User: What is the target, and where does the binder sit?

Advisor: The target is LptA, a lipopolysaccharide export protein from Saccharospirillum. The site is mostly beta strand, with neighbouring loop and helix residues. All structures and binding effects here, however plausible, are computed rather than measured.

User: Here is the target sequence: MKRTHPNCIGRARRTLLALLCGCTVAAGVQALPEDSEQPMNITADRGTFHNNRGEANFVGNVYLKQGSLEVWADTLDVIRNPETGDIEFLEAHGEPARYQQVQEVGEPPLKVRGQRIEYKPDEDVIITEGQGHVEQGGNTTEGHYIRYNLTEETLEVRSLRAEGEDEDAPQATWILQPEAVE

And the starting minibinder, our first baseline: MSPEEQREEAVRRHPEAHEKLKEALRRRLRENGEVEFSLEGEQEFLRRNGAEPLPFMHVNLDELQ

In silico complex, binder last:
């Protein structure tokens, strides 16, 4: 009995054995770098970093890139876990602020814009407020406030009419199609 | 040319100046627990060290630690 690993697969026979094998493997073979493992590069007019909180603040023509994650804003706050470097909280403001990130390899990126964007990856949530717009896979949703669940691909939408007394405010629109990923 | 590509080219032209900038930022962070960045400050630093300034401030947060 050889100690094949399950599989490093040689490619495989160059194929994969994965073998089905696959089980395996999955964990090891998912060595493709995820966004959180990529360098975080930021350009801006100015900023600060506070080591004890893992907090960075940027002002003026802000652009952040970490792998497929990109953010455009007038101001940006990022809090990272000081031990791992993982984003715990990101808040962007702009006219509009914009965010995009590929959620799954081979799919178009999730795109979000609004006057304020809040990204909380530990809660699997992105929020946009102020003429919010969310686009995923050709589906679009607009509203004053949009909360998007990144794992379930579902949304909650609120309009100004629900939160204020502006009866002329545009009605929120939303698309509830978790199964319409196709 | 993207800002990241512009920075990479600038670093290739003057690797010592950009390394000194990174080291200066790291030192301030260690000594004070915080550091400020600005376009004017980075441009002045690069000029003083013989490098062409960039038209934007760039920081790699992973390199500060």
């Amino acid at each position: 009995m050889k100690r094949t690993h399950p599989n490093c697969i040689g490619r495989a026979r160059r194929t994969l054995l994965a073998l089905l094998c696959g089980c395996t493997v999955a964990a090891g073979v998912q060595a493709l770098p995820e966004d959180s493992e990529q360098p975080m590069n930021i350009t801006a007019d100015r900023g600060t970093f506070h080591n004890n909180r893992g907090e960075a603040n940027f002002v003026g023509n802000v652009y952040l890139k970490q792998g497929s994650l990109e953010v455009w804003a007038d101001t940006l706050d990022v809090i990272r876990n000081p031990e791992t470097g993982d984003i715990e909280f990101l808040e962007a403001h702009g006219e509009p602020a914009r965010y995009q990130q590929v959620q799954e390899v081979g799919e178009p990126p999730l795109k979000v814009r609004g006057q304020r964007i809040e990204y909380k990856p530990d809660e699997d949530v992105i929020i946009t407020e102020g003429q919010g717009h969310v686009e995923q896979g050709g589906n679009t949703t607009e509203g004053h406030y949009i909360r998007y669940n990144l794992t379930e691909e579902t949304l909650e939408v609120r309009s100004l009419r629900a939160e204020g007394e502006d009866e002329d405010a545009p009605q929120a629109t939303w698309i509830l199609q978790p199964e319409a990923v196709e | 040319m993207s800002p990241e590509e512009q920075r990479e080219e600038a670093v290739r032209r003057h690797p010592e100046a950009h390394e000194k900038l990174k080291e200066a930022l790291r030192r301030r962070l260690r000594e004070n627990g915080e550091v400020e960045f600005s376009l004017e400050g980075e441009q002045e630093f690069l000029r003083r060290n013989g490098a062409e300034p960039l038209p934007f401030m760039h920081v790699n947060l992973d390199e500060l630690q």

Does the binder mutation Leu64Tyr damage the interface?

Advisor: No, predicted binding holds, and the baseline stays. Binder position 64 lies in a loop, and both leucine and tyrosine rest against target Phe49. The ring seems to offer nothing beyond the leucine's nonpolar contact.

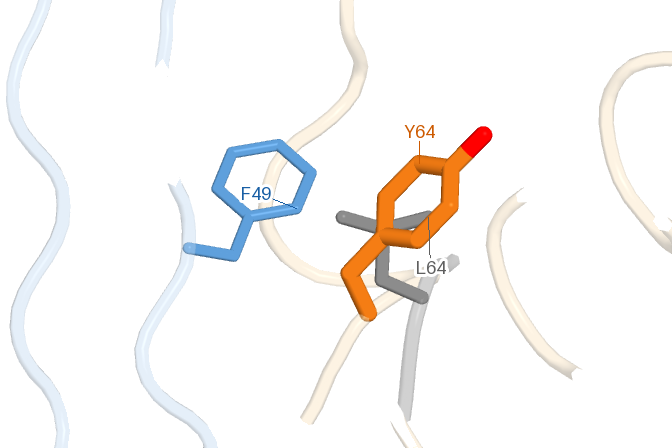
Leu64Tyr beside target Phe49, with the old side chain gray, the new one orange and target residues blue. Here and below, any dashes link polar atoms that lie close in one sampled model; the text follows the consensus of the predictions, so the two can differ.

User: Label Met57Pro as gain, loss or neutral.

Advisor: A large predicted loss, so it is dropped. Met57, in the binder's second strand, forms a backbone hydrogen bond with target Ala44 and contacts Ala44, Arg46 and Phe58. Proline keeps only the Ala44 contact, without the bond. Lacking an amide hydrogen and methionine's reach, it probably spoils both strand pairing and packing.

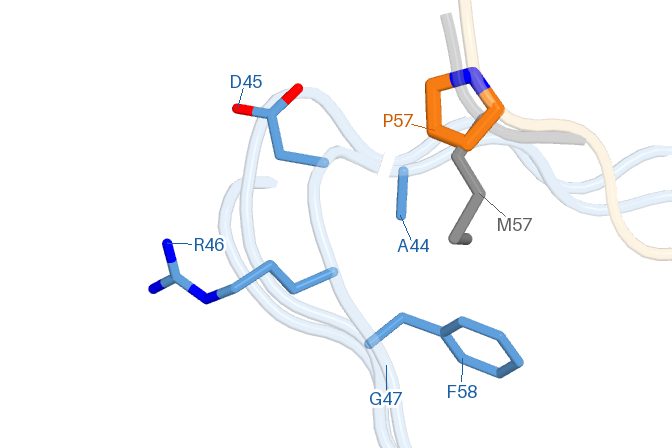
Met57Pro with target Ala44, Arg46 and Phe58.

User: Rate Asp62Trp as positive, negative or null for affinity.

Advisor: Null, most likely, and the baseline is unchanged. In a binder loop, Asp62 forms a salt bridge with target Arg80 and a hydrogen bond to the Met40 backbone. Tryptophan instead lies against both residues, so its broad surface may compensate for the lost polar bonds.

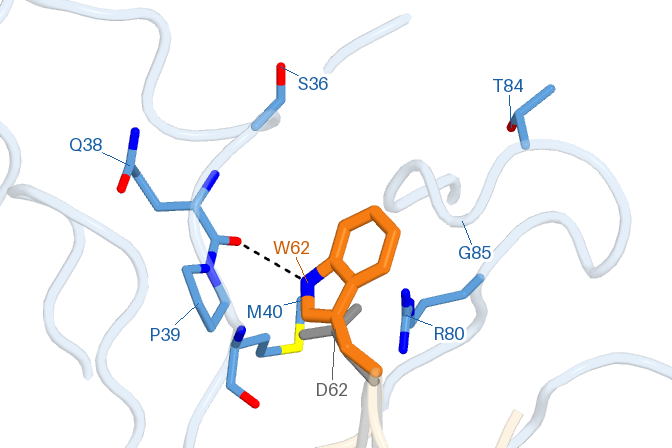
Asp62Trp near target Met40 and Arg80.

User: Is the binder improved by Leu39Lys?

Advisor: It appears so, by a large predicted margin, making this candidate the baseline. Leu39, in the binder's third helix, meets target Asp45 only through a backbone hydrogen bond. Lysine keeps that bond, lies along Asp45 and forms a salt bridge with it. Pairing opposite charges probably explains the gain, though binder Pro3 also picks up target Thr43 and binder Met57 reaches Asp45.

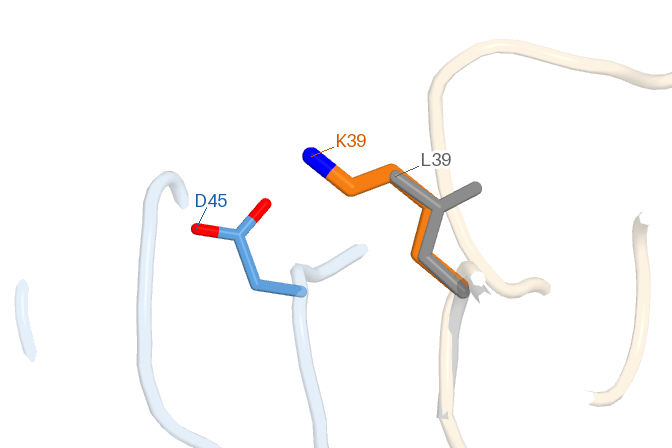
Leu39Lys beside target Asp45.

User: Should Glu4His, Arg26Lys and Phe37Met together be considered a gain-of-binding variant?

Advisor: Yes, it is predicted to gain binding and becomes the baseline. On the binder's helices, position 4 touches target Lys65 before and after, while position 26 has no lasting contact. In the first strand, Met37 keeps phenylalanine's backbone bond to target Gly47 and its contacts with Gly47 and Thr48, but loses Phe49 and Phe58. Binder Leu61 adds contact with target Met40. These shifts do not clearly explain the gain, and no single mutation can take the credit.

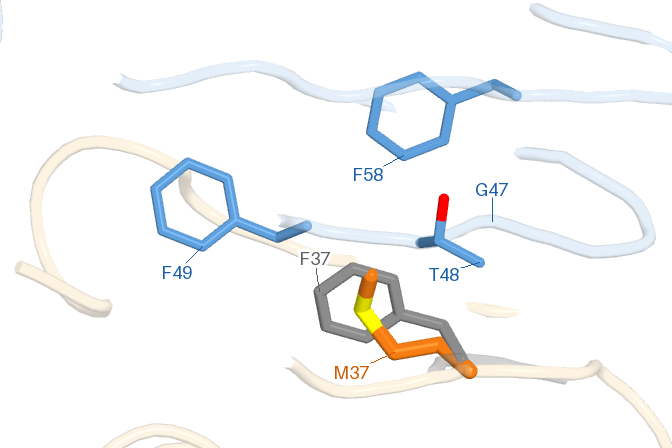
Phe37Met with target Gly47, Thr48, Phe49 and Phe58.

User: Do Lys22Ala and Leu29Val together damage the interface?

Advisor: No, they likely benefit binding, and both join the baseline. They sit in the binder's second helix, where position 22 makes no persistent target contact and Val29 touches target Phe49 and Asn51 just as leucine does. Binder Leu61 loses a backbone hydrogen bond to target Arg80. The contacts leave this improvement unexplained.

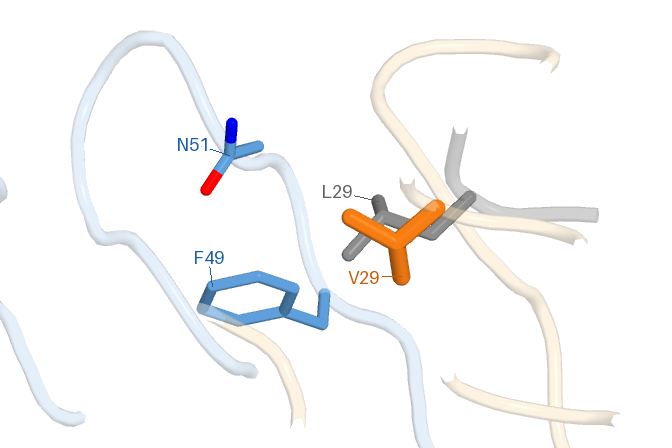
Leu29Val near target Phe49 and Asn51.

User: Is Glu36Leu a gain, a loss or neutral?

Advisor: Neutral in the predictions, so Glu36 stays. Either side chain on the binder's first strand leans on target Thr48, suggesting that this contact does not depend on charge.

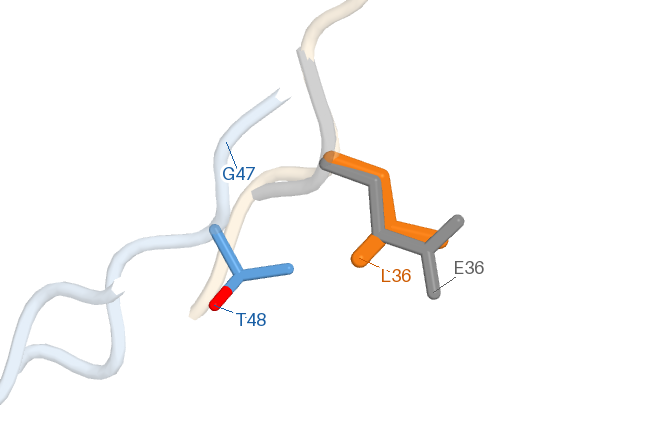
Glu36Leu beside target Gly47 and Thr48.

User: How would you rate Val35Ile for affinity?

Advisor: Null, most likely, so Val35 remains. This first-strand position forms a backbone hydrogen bond with target Phe49 either way. Both side chains are beta-branched and suit strands, and the extra carbon finds no new contact.

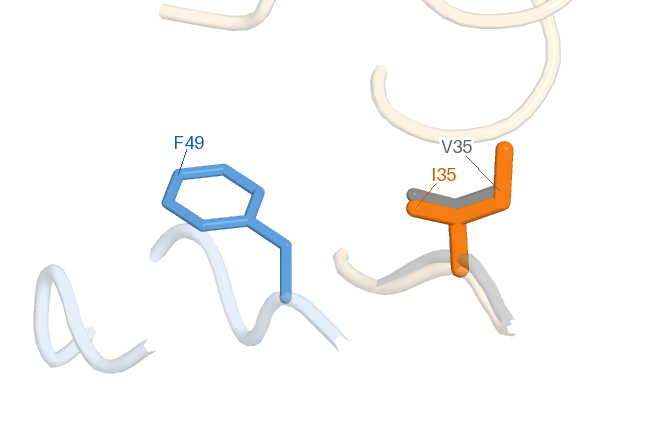
Val35Ile beside target Phe49.

User: Does Ser38Tyr improve the binder?

Advisor: It appears not; predicted binding is about the same, and serine is kept. On the binder's first strand, serine and tyrosine alike only graze target Asp45 and Arg46, so the ring seems to find little to grip.

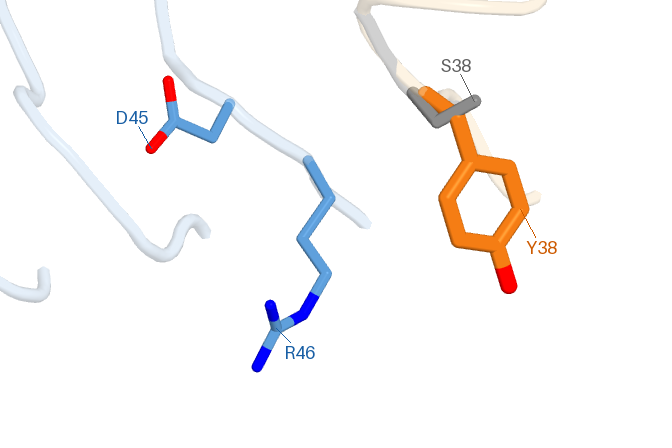
Ser38Tyr near target Asp45 and Arg46.

User: Does Leu61Gln count as a gain-of-binding variant?

Advisor: No, it is predicted to lose binding heavily and is rejected. From a binder loop, Leu61 nestles against target Met40, Ile42, Ala56 and Arg80. Glutamine keeps the Met40 contact and backbone hydrogen bond, but trades the others for Phe49. A polar amide probably fits poorly in this largely hydrophobic patch.

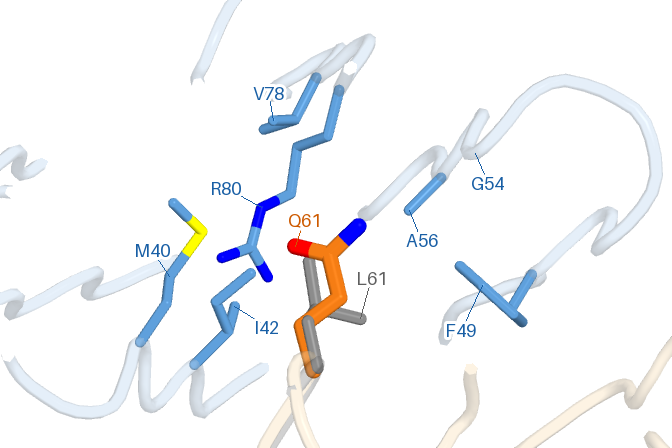
Leu61Gln among target Met40, Ile42, Phe49, Ala56 and Arg80.

User: Does combining Gly33Tyr, Ser38Tyr and Val59Leu harm the interface?

Advisor: Yes, binding likely suffers, so the baseline stands. In a binder loop, Tyr33 keeps glycine's backbone bond to target Asn51 and adds contact with Asn52. Tyr38 now rests on target Arg46, while Leu59, in the second strand, retains valine's backbone bond to target Ile42 and contact with Phe58. Meanwhile, binder Glu34 loses its hydrogen bond to target His50, and binder Leu61 slips off target Ala56. Ser38Tyr alone is neutral, which casts suspicion on the other mutations or the combination.

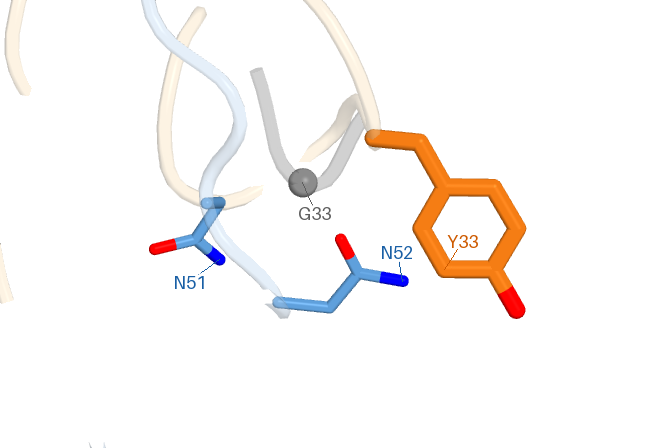
Gly33Tyr beside target Asn51 and Asn52.

User: Which label fits Leu64Phe: gain, loss or neutral?

Advisor: Neutral, as modelled, leaving the baseline alone. Phenylalanine takes over the loop leucine's contact with target Phe49. As with tyrosine, an aromatic partner brings no evident advantage.

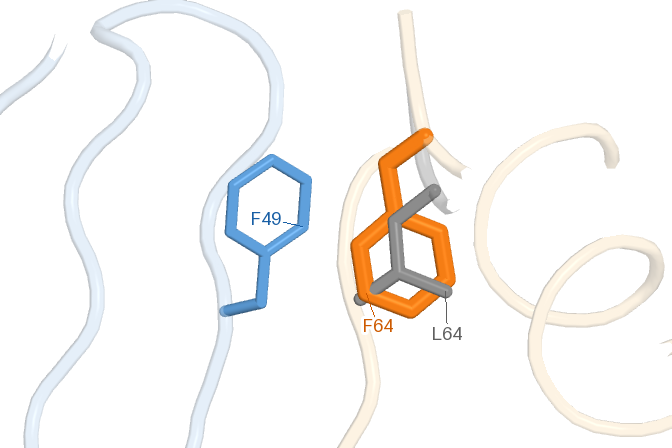
Leu64Phe beside target Phe49.

User: Rate Lys39His, Leu61Val and Gln65Met together for affinity.

Advisor: Strongly negative, most likely, and none is kept. His39 retains the backbone bond and contact with target Asp45 but loses the salt bridge. The shorter Val61 still touches target Met40 and Ile42 but no longer reaches Ala56 or Arg80. At the binder's tail, Gln65 only brushes the target, whereas Met65 settles against its Phe49, Glu55, Ala56, Val78 and Arg80. The losses at 39 and 61 plausibly outweigh this added packing, though their shares cannot be separated.

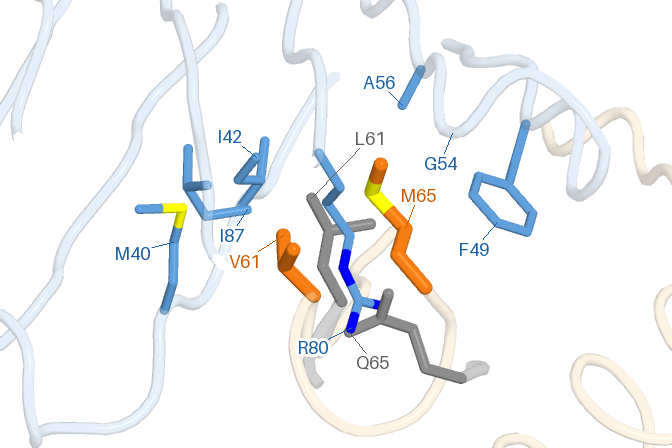
Leu61Val and Gln65Met near target Met40, Ile42, Phe49, Ala56 and Arg80.

User: Is the binder better with Leu64Ile?

Advisor: It appears not; predicted binding hardly changes, so leucine stays. Isoleucine touches target Phe49 too, while binder Leu61 swaps its packing against target Arg80 for a backbone hydrogen bond. Position 64 seems to accept bulky side chains of varied shape.

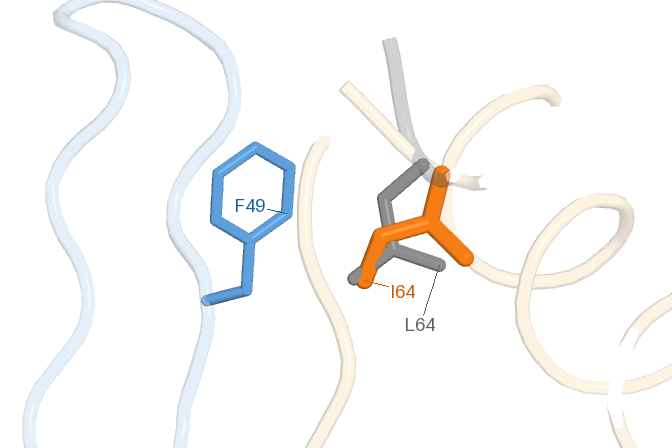
Leu64Ile beside target Phe49.

User: Is Phe56Arg with Met57Lys a gain-of-binding variant?

Advisor: No, predicted binding falls sharply, and the candidate is discarded. In the baseline, the binder's loop residue Phe56 covers target Thr43, and Met57 contacts target Ala44, Arg46 and Phe58. The mutant cannot be placed reliably on the target, so its contacts are unknown. Replacing nonpolar side chains with positive charges near target Arg46 may be costly, but neither mutation is tested alone.

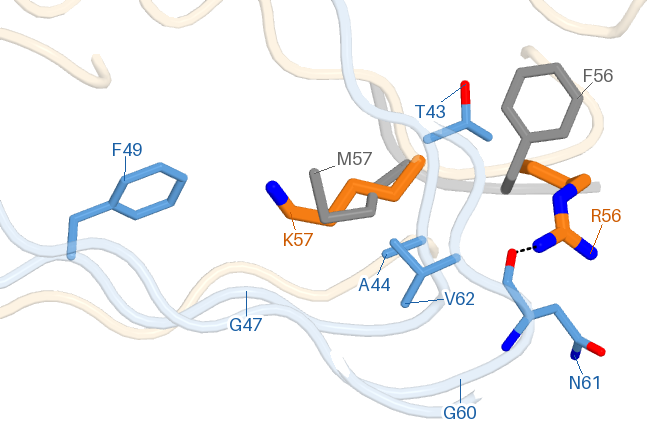
Phe56Arg and Met57Lys near target Thr43, Ala44 and Gly47.

User: Do His58Phe and Val59Trp together damage the interface?

Advisor: No, binding likely holds, and the baseline is retained. In the binder's second strand, phenylalanine at 58 keeps histidine's contacts with target Asn41 and Thr43 but loses the hydrogen bond to Asn41. Trp59 preserves the backbone bond to target Ile42 and contact with target Phe58, and spreads onto Gly47, Thr48 and Phe49. Binder Met37 loses its packing against Gly47 and Thr48, so the gains and losses may cancel.

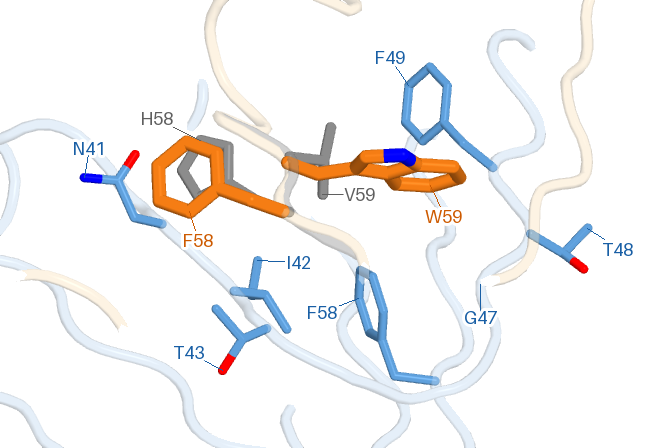
His58Phe and Val59Trp with target Asn41, Thr43, Gly47, Thr48, Phe49 and Phe58.

User: Which design is best overall?

Advisor: The one carrying Glu4His, Lys22Ala, Arg26Lys, Leu29Val, Phe37Met and Leu39Lys. It is predicted to bind far better than the start, with a confidently modelled interface.

Its sequence is: MSPHEQREEAVRRHPEAHEKLAEALKRRVRENGEVEMSKEGEQEFLRRNGAEPLPFMHVNLDELQ

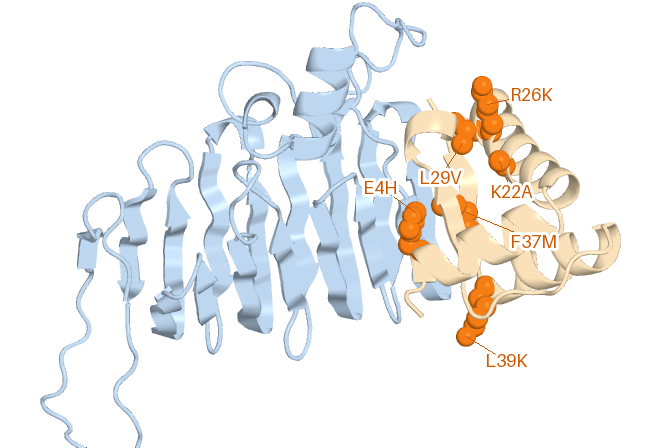
The final complex, with the target pale blue, the binder pale orange and side chains that differ from the start as orange spheres.

User: What does this target want from a binder?

Advisor: The predictions favor backbone pairing along the site: binder positions 33, 35, 37 and 39 with target Asn51, Phe49, Gly47 and Asp45, and binder 57, 59 and 61 with target Ala44, Ile42 and Met40.

For side chains, they favor a positive lysine at 39 facing target Asp45, leucine at 61 filling the patch around target Ile42 and Ala56, and methionine at 57 reaching target Phe58. Valine at 29 and methionine at 37 belong to improved combinations, but their individual worth is unknown. Binder positions 35, 36, 38, 62 and 64 tolerate the single mutations tried without a predicted gain.

The predictions argue against proline at 57, positive charges at both 56 and 57, and polar glutamine at 61. Shortening 61 while giving up the salt bridge at 39 also fares badly, and extra bulk alone brings no predicted benefit.